A protein surface built mostly from helices offers a binder little to hold on to: shallow patches of leucine, alanine and phenylalanine, with a few charged or polar side chains around them. A binder must cover the greasy parts with side chains of the right shape and still satisfy the charges at the rim. The target here was a putative pterin-4-alpha-carbinolamine dehydratase from Pseudohongiella nitratireducens, and the binder was a nanobody, a single antibody domain that makes contact mainly through three loops, CDR1, CDR2 and CDR3. Every structure and every outcome below was computed, not measured, so "stronger" and "weaker" are predictions throughout.

Target sequence: MSEEPAKSELLAAQSCQPCRRDSKPLNQKELPAWLEKLPDWLVTHHEGVPRLQREFPFEDFTQGVAFADQLAALADENDHHPELLISWGCVSVRWWTHSINGLHANDFIMAAKTDLLFAS
Starting nanobody: QVQLQESGGGLVQPGGSLRLSCAASGSIRRVFSMGWYRQAPGKQREQVATINLIGITRYADSVKGRFTISRDNAKNTVYLQMNSLKPEDTAVYYCNAKAITTSQTYENSWGQGTQVTVSS

Computed backbone of the complex, before any changes:
């Protein structure tokens, strides 16, 4: 039995770091290495701002709400919070960092933690 | 350091039932997934059933309808109710937990195993 963790699991174990207002967003050269660790996540744009997004399927609305509740607790623990859209059978999760109007390592760390909540 | 302790194995006649339990202990921040795997002599270890933090389950085809996994998140304990047991279910059953420790390390932890023998 292999005990070596996946890249996403290693990322999920990391702690978010405070993000300074003068921090620069991750640049185009950096993004591919981060995205490789998170194959189910896509970068989308809203009003020119990149966001790390994934859609999570569920059997019904209540299951999605339970997922969102656990994600809220995780977000509070890490002092970094997502945008959530809860629909019947689906929760859309978006990570991005408001203070830098873009993507930070913390968004990828939180996305990896989000994946752990969903995995079985 | 996450430790897993299985219990509930034993000898049972075909058609009988057993209930396995496994408790996770140690320096645990969050247990995302728990489950049961089994290994018969001369065979590869195979997944039997898993359950994640929000209650989503996955079963091997060979046990669907006969085995039920459940989880008590407050106790970090997983249970496997095994009904309608067959000689083919004879194996060592291993508990598995995927967790993040209080030292922020990802661990994919295994119990020592409990023998289930289905024989007349």
């Amino acid at each position: 039995m292999s005990e070596e963790p996946a890249k996403s699991e290693l990322l999920a174990a990391q702690s978010c770091q405070p993000c300074r207002r003068d921090s620069k967003p991750l640049n185009q050269k950096e993004l591919p290495a981060w995205l490789e660790k998170l194959p189910d996540w896509l970068v989308t744009h809203h009003e020119g701002v990149p966001r790390l997004q994934r859609e999570f399927p569920f059997e019904d609305f209540t299951q999605g709400v339970a997922f969102a509740d656990q994600l809220a607790a995780l977000a509070d623990e890490n002092d970094h919070h997502p945008e959530l859209l809860i629909s019947w059978g689906c929760v859309s999760v978006r990570w991005w960092t408001h203070s830098i109007n873009g993507l930070h390592a913390n968004d990828f760390i939180m996305a990896a933690k989000t994946d752990l909540l969903f995995a079985s | 350091q996450v430790q897993l302790q299985e219990s509930g194995g034993g000898l049972v006649q075909p058609g009988g039932s057993l209930r396995l339990s496994c408790a996770a202990s140690g320096s645990i921040r969050r247990v995302f997934s728990m489950g049961w795997y089994r290994q018969a002599p001369g065979k590869q270890r195979e997944q039997v059933a898993t359950i994640n933090l929000i209650g989503i389950t996955r079963y091997a085809d060979s046990v669907k309808g006969r085995f039920t996994i459940s989880r008590d998140n407050a106790k970090n304990t997983v249970y496997l109710q095994m009904n309608s047991l067959k000689p083919e279910d004879t194996a060592v059953y291993y508990c598995n937990a995927k967790a993040i420790t209080t030292s922020q390390t990802y661990e994919n932890s295994w119990g020592q195993g409990t023998q289930v023998t289905v024989s007349s």

Residues are numbered sequentially along each chain. In the starting model, the nanobody's F32 (CDR1) and I100 (CDR3) lay against the target's L116, while L53, I54 and I56 (CDR2) covered the target's F58, Q63, F67 and Q70. R30 formed a salt bridge with the target's E77, and Y106 (CDR3) sat by its P5 and E9. Each mutant below was built from the current lead, which at first was this starting design.

The first mutant was F32Y/L53Y. F32 had packed against the target's L116 and L117, and L53 against its Q70. Relative to the current lead, the pair was predicted to make the interaction with the target much weaker, so the lead stood. The model gave no reliable placement for the mutant, so its contacts cannot be read. Two added hydroxyls in a largely greasy area may have been unwelcome, but the pair does not show which mutation mattered.

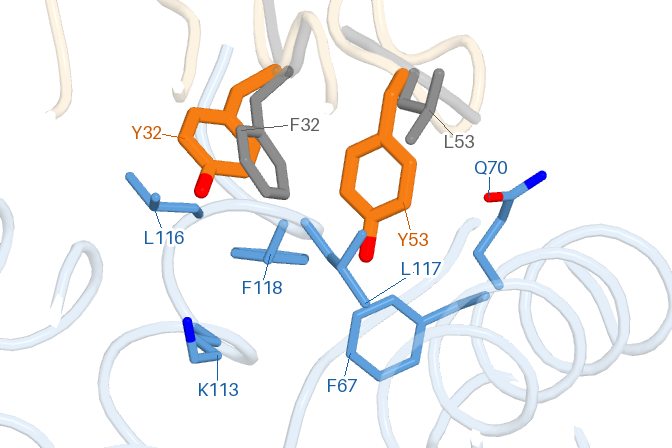
F32Y and L53Y laid onto the earlier design's pose, with the old side chains in gray, the new ones in orange and the target's F67, Q70, K113, L116, L117 and F118 in blue. Each close-up shows one of several predicted models, with close polar atoms joined by dashes; the text counts only contacts that most of the models share.

L53V/Y106P shortened the same CDR2 leucine and replaced a CDR3 tyrosine that had touched the target's P5 and E9 and hydrogen-bonded to E9. One would expect this mutant to bind the target far more weakly than the current lead, which was kept. Again no trustworthy pose emerged. Proline has neither the ring nor the hydroxyl of tyrosine, a plausible source of trouble, though L53V may have contributed.

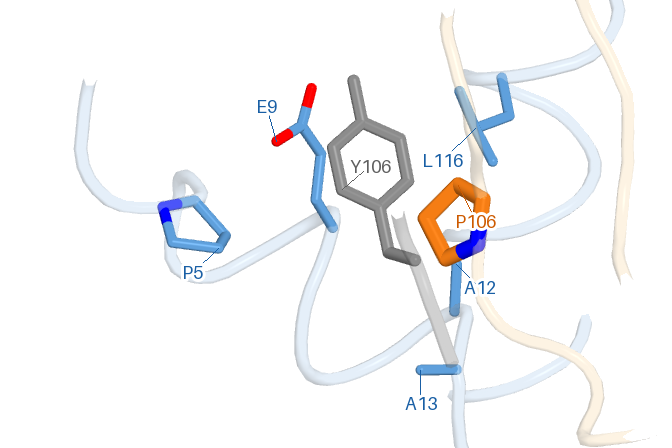
Y106P, with the target's P5, E9, A12, A13 and L116.

S33D/I54V changed one residue in each of the first two loops. S33 had rested on the target's S120, and I54 on its F67 and Q70. Binding was predicted to deteriorate sharply versus the current lead, and neither mutation was kept. With no dependable pose, the cause stays open; one possibility is that aspartate brought a negative charge to a spot with no positive partner in view.

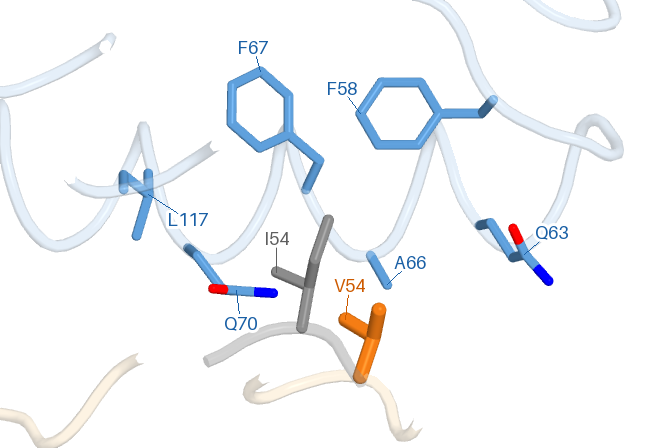
I54V, with the target's F58, Q63, A66, F67, Q70 and L117.

S33P tested the CDR1 position alone, exchanging the small polar serine beside S120 for a compact, nonpolar ring. The predicted outcome for engagement of the target was a large improvement, and S33P became part of the lead. P33 touched both A119 and S120 of the target, and the nanobody's R58 now reached S120 as well. N52 gave up its hydrogen bond to the backbone of A119 and its contact with S120, but kept its bond to the backbone of F118. The likely gain was nonpolar cover over A119.

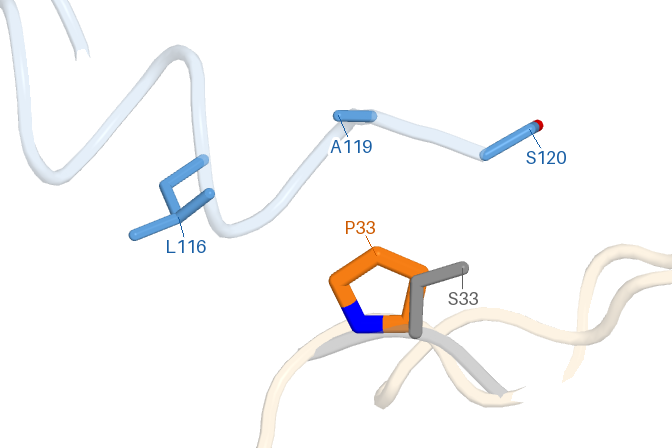
S33P, with the target's L116, A119 and S120.

F32I/Q104M replaced the CDR1 phenylalanine on L116 and L117 and a CDR3 glutamine that had hydrogen-bonded to the target's S15. The predicted effect on the binder's hold was a much looser one, and the lead was unchanged. The model could not settle on a pose. Losing an aromatic ring at 32 and a polar group at 104 could each have hurt, and the pair cannot separate them.

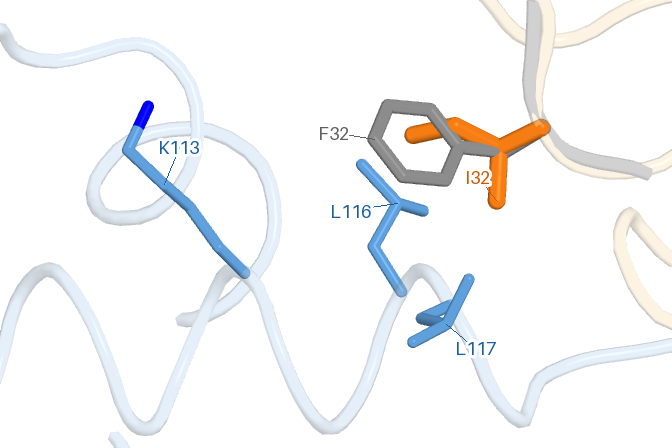
F32I laid onto the earlier design's pose, with the target's K113, L116 and L117.

P33G/N52Q removed the proline side chain and lengthened its polar neighbor in CDR2. P33 had covered A119 and S120, while N52 had bonded to the backbone of F118. Compared with the current lead, this mutant would be expected to bind the target far more weakly, and it was dropped. Q52 kept the bond to F118 and added contact with S120, but G33 only grazed S120, and R58 lost both its packing and its hydrogen bond there. W110 gained contact with M1. The contacts point toward the missing side chain at 33, without clearing N52Q.

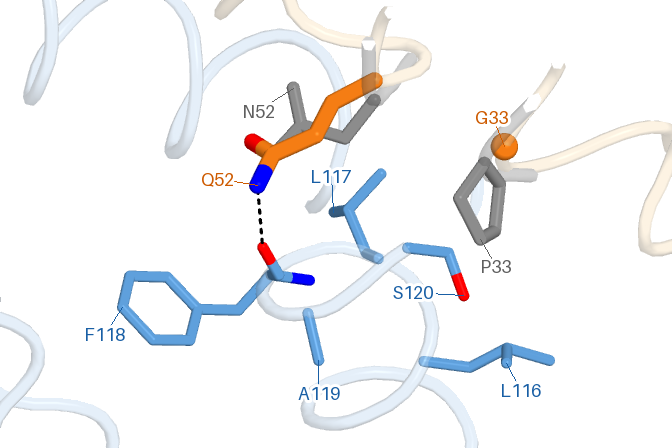
P33G and N52Q, with the target's L116, L117, F118, A119 and S120.

F32I was then made alone, again replacing the ring that lay on L116 and L117. Relative to the current lead, it was predicted to make the interaction much weaker, and F32 remained. No credible pose was found, but this single mutation was enough to bring a large predicted loss. Isoleucine is greasy too, so the flat aromatic ring seems to have been what counted.

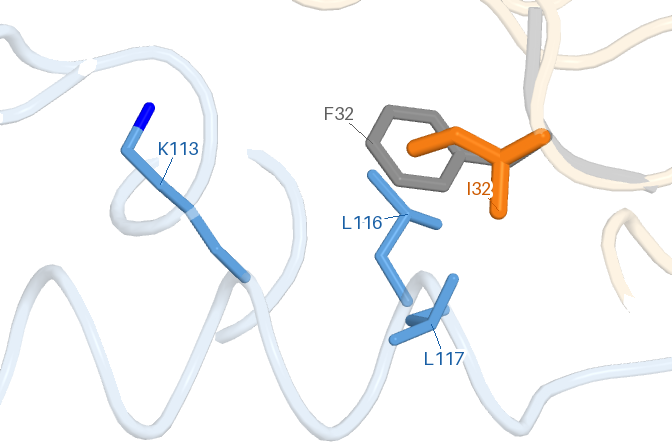
F32I laid onto the earlier design's pose, with the target's K113, L116 and L117.

P33S/T105V put serine back at 33 and replaced a CDR3 threonine that had only brushed the target's A13. Binding was predicted to fall far below that of the current lead, which stayed as it was. S33 scarcely met S120 and no longer covered A119, and R58 lost its packing on S120. N52 regained its bond to the backbone of A119 and its contact with S120, and W110 gained contact with M1. V105 brushed A13 just as threonine had, so the loss more probably came from giving up the proline, although the two changes were made together.

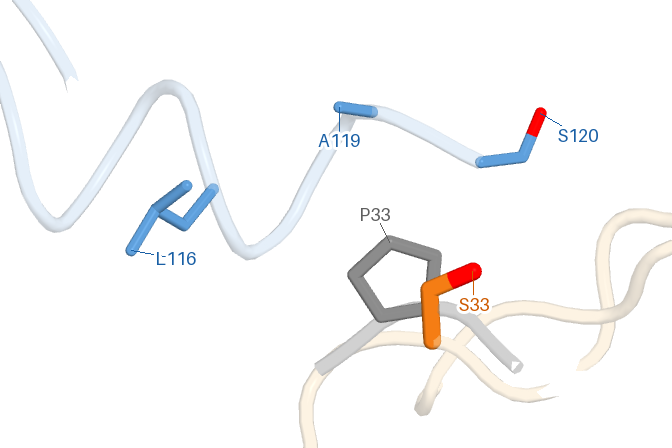
P33S, with the target's L116, A119 and S120.

R30N/K98T neutralized two positive charges. R30 had packed on the target's L74 and formed a salt bridge with E77; K98, in CDR3, had formed one with E9. The predicted outcome for engagement of the target was a heavy loss, and both charges were retained in the lead. The mutant had no well-defined pose. The simplest inference is that two acidic residues lost their partners, though the share of each is unknown.

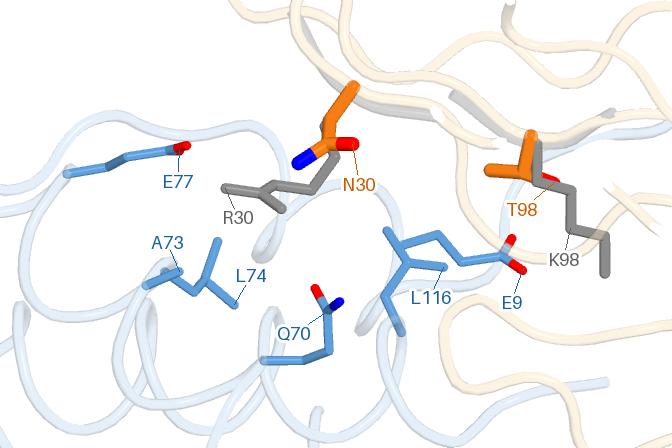
R30N and K98T laid onto the earlier design's pose, with the target's E9, Q70, A73, L74, E77 and L116.

L53Q gave the CDR2 leucine, which by now touched both Q70 and L117, a polar amide instead. This was expected to loosen the binder's hold on the target greatly, and L53 stayed. The pose was again unreliable. Because the mutation stood alone, the loss belongs to it, probably because an amide is a poor match for L117.

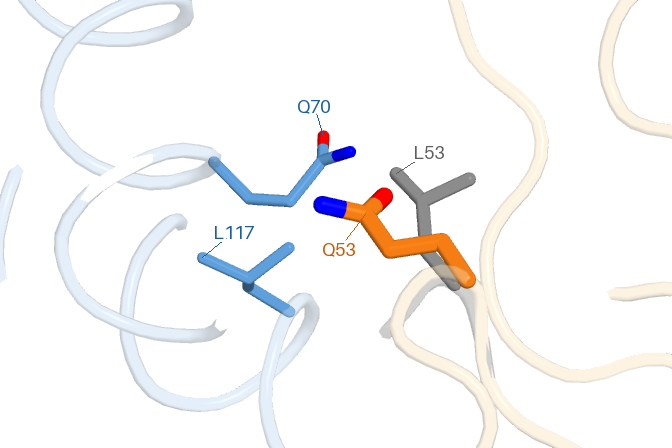
L53Q laid onto the earlier design's pose, with the target's Q70 and L117.

Y106L kept a greasy side chain in CDR3 but removed the ring and hydroxyl that had met P5 and E9. One would expect this mutant to bind more weakly than the current lead, by a plain margin, and it was set aside. L106 still touched E9 but not P5, and the hydrogen bond was gone. K98 gained packing on E9, while I100 lost contact with A13. Either the ring or the hydroxyl could have been the important loss; this mutant alone does not say.

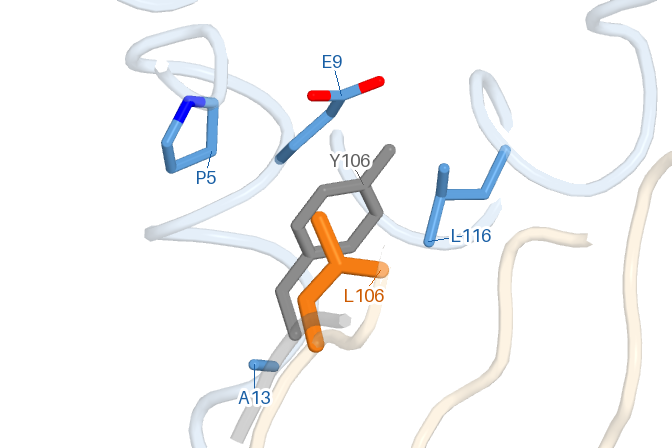
Y106L, with the target's P5, E9, A13 and L116.

I56S cut back a CDR2 isoleucine that had packed on the target's F58 and Q63. Relative to the current lead, it was predicted to make the interaction plainly weaker, so I56 was retained. S56 held no lasting contact with the target. A small polar side chain probably could not replace the greasy cover over F58.

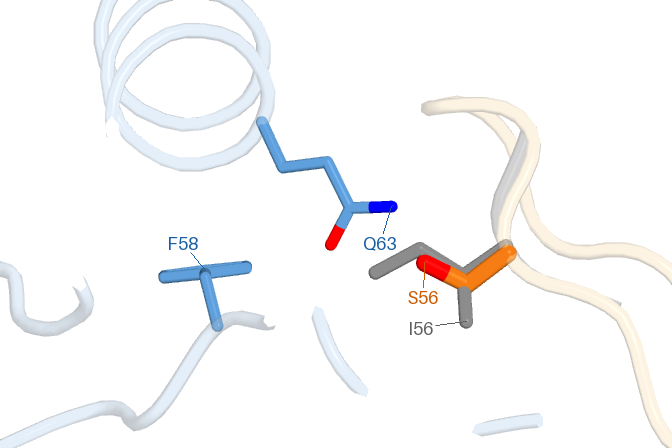
I56S, with the target's F58 and Q63.

L53R/Y106L joined a charged residue at 53, in place of the leucine on Q70 and L117, to the leucine already seen at 106. Binding was predicted to drop far below the current lead, which did not change. No firm pose was available. Y106L alone had cost less, which suggests that L53R added harm of its own, perhaps by setting a charge against L117.

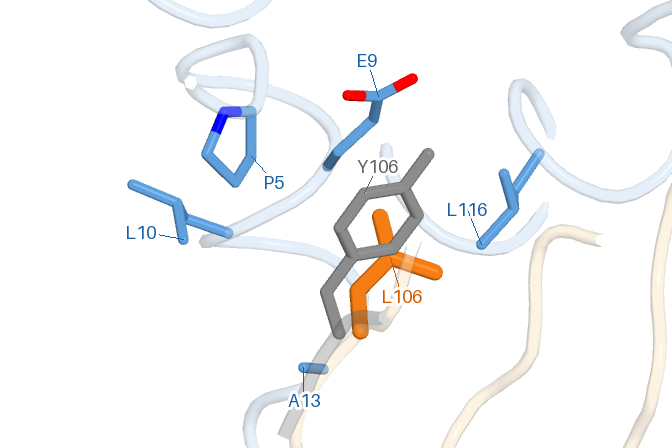
Y106L laid onto the earlier design's pose, with the target's P5, E9, L10, A13 and L116.

Q104G/Y106F removed two polar groups from CDR3: the glutamine bonded to S15, and the tyrosine hydroxyl bonded to E9. The predicted outcome for engagement of the target was nonetheless an improvement, and both mutations entered the lead. G104 merely skimmed A13 and Q14. F106 kept its contacts with P5 and E9 and added L116. The ring at 106 therefore seems to have mattered more than the hydroxyl, although G104 may have shared in the gain.

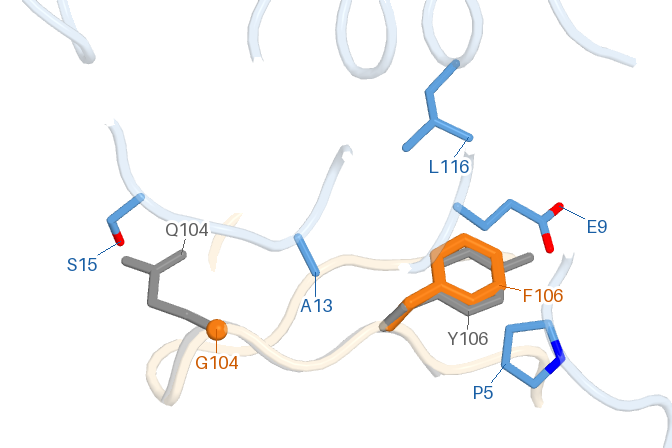
Q104G and Y106F, with the target's P5, E9, A13, S15 and L116.

F106I exchanged that new ring, on P5, E9 and L116, for a branched aliphatic chain. The binder's hold on the target was predicted to become much looser, and F106 stayed. I106 touched E9 and A13 but lost P5 and L116; K98 gained packing on E9, and I100 lost A12 and A13. As with leucine, greasiness without an aromatic ring appeared insufficient.

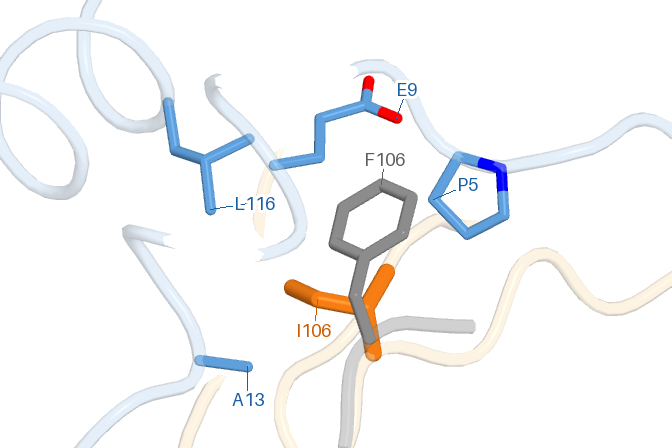
F106I, with the target's P5, E9, A13 and L116.

I56Y went the opposite way from serine, placing a large aromatic residue over F58 and Q63. Compared with the current lead, it would be expected to bind far more weakly, and isoleucine was kept. Without a usable pose the reason is uncertain, but tyrosine may simply have been too bulky.

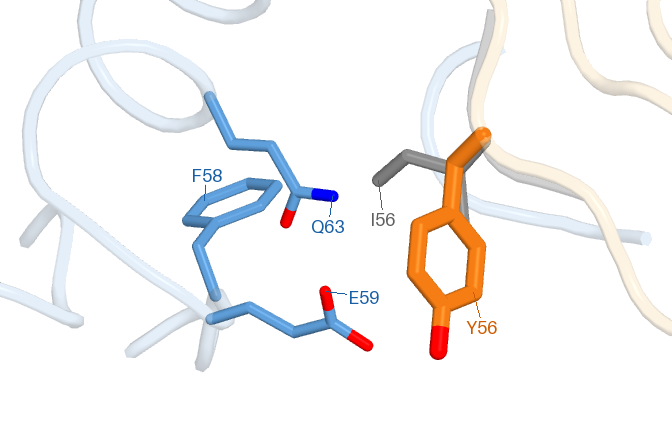
I56Y laid onto the earlier design's pose, with the target's F58, E59 and Q63.

I100M replaced a branched CDR3 side chain, packed on A12, A13 and L116, with a longer, more flexible one. Relative to the current lead, the interaction was predicted to be much weaker, and I100 remained. M100 only skirted the two alanines and lost L116. Elsewhere, R30 lost L74, L53 lost L117 and F106 lost P5, while I56 gained F118 and K98 gained packing on E9. The compact isoleucine probably suited this patch better.

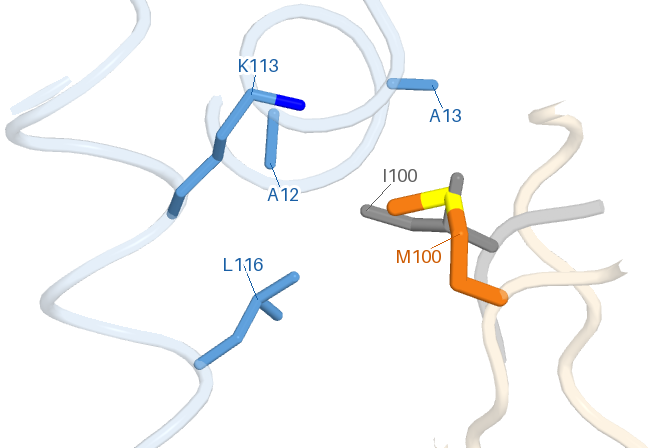
I100M, with the target's A12, A13, K113 and L116.

F32Y/I54P returned to the CDR1 ring on L116 and L117 and replaced a CDR2 isoleucine that touched F58, F67 and Q70. Binding was predicted to improve over the current lead, and both mutations were carried forward. Y32 kept both leucines. P54 gave up F58 but held F67 and Q70 and added A66 and L117. The wider contact of P54 may explain the gain, but Y32 was never tested without a partner.

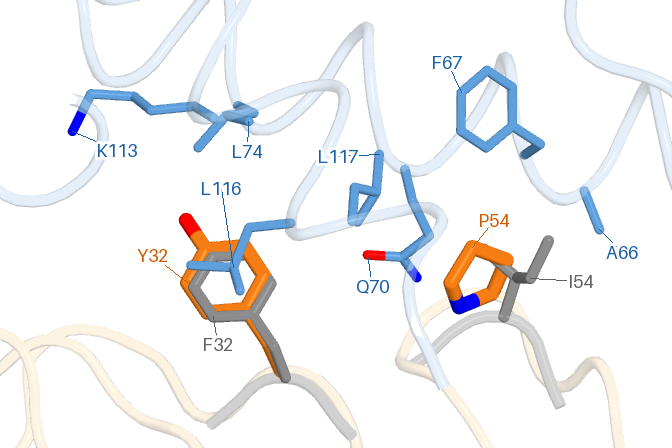
F32Y and I54P, with the target's A66, F67, Q70, L74, K113, L116 and L117.

Y32M/I56H replaced the tyrosine on L116 and L117 and the isoleucine on F58 and Q63. The predicted outcome for engagement of the target was a large loss, and the lead was left alone. M32 kept both leucines and even added L74, so its contacts do not account for the result. H56 only grazed Q63 and lost F58, and I100 lost A12. The polar histidine is the likelier weak point, though methionine also removed a ring.

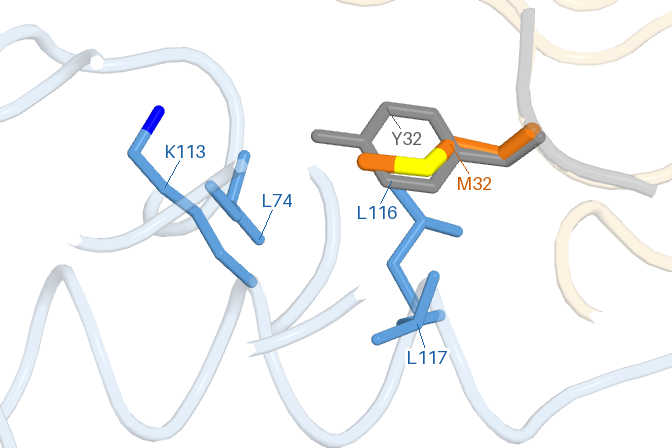
Y32M, with the target's L74, K113, L116 and L117.

The best design overall was thus the lead carrying F32Y, S33P, I54P, Q104G and Y106F, predicted to bind far more strongly than the starting nanobody.

Final nanobody: QVQLQESGGGLVQPGGSLRLSCAASGSIRRVYPMGWYRQAPGKQREQVATINLPGITRYADSVKGRFTISRDNAKNTVYLQMNSLKPEDTAVYYCNAKAITTSGTFENSWGQGTQVTVSS

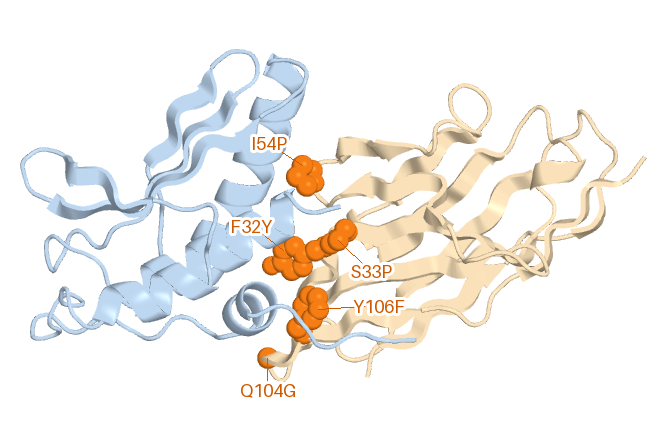
The whole final complex, with the target in pale blue, the binder in pale orange and the side chains that differ from the start as orange spheres.

Taken together, the predictions favor a binder that lays aromatic rings on this target at two points. Position 32 wants phenylalanine or tyrosine over L116 and L117; isoleucine alone failed there, and methionine did so in a pair. Position 106 wants a ring near P5, E9 and L116, with phenylalanine favored and leucine or isoleucine not enough. Between them, I100 suits A12, A13 and L116 better than methionine.

In CDR2, the predictions favor leucine at 53 against Q70 and L117. Glutamine failed there alone, and tyrosine, valine and arginine appeared only in failed pairs. Isoleucine is favored at 56 over F58 and Q63, where serine was too slight and tyrosine perhaps too large. Proline at 54 looks promising, but it was tested only together with F32Y. Proline at 33 has firmer support, since it brought a large predicted gain alone; the pairs that replaced it with glycine or serine both lost.

At the rim, it appears wise to keep positive charges at 30 and 98 facing E77 and E9, though they were removed only together. By contrast, the hydrogen bonds from Q104 to S15 and from Y106 to E9 appear dispensable, at least when both were given up in exchange for glycine and phenylalanine. What the predictions advise against is polar or charged residues over the greasy patches, and side chains that keep the greasiness but lose the shape.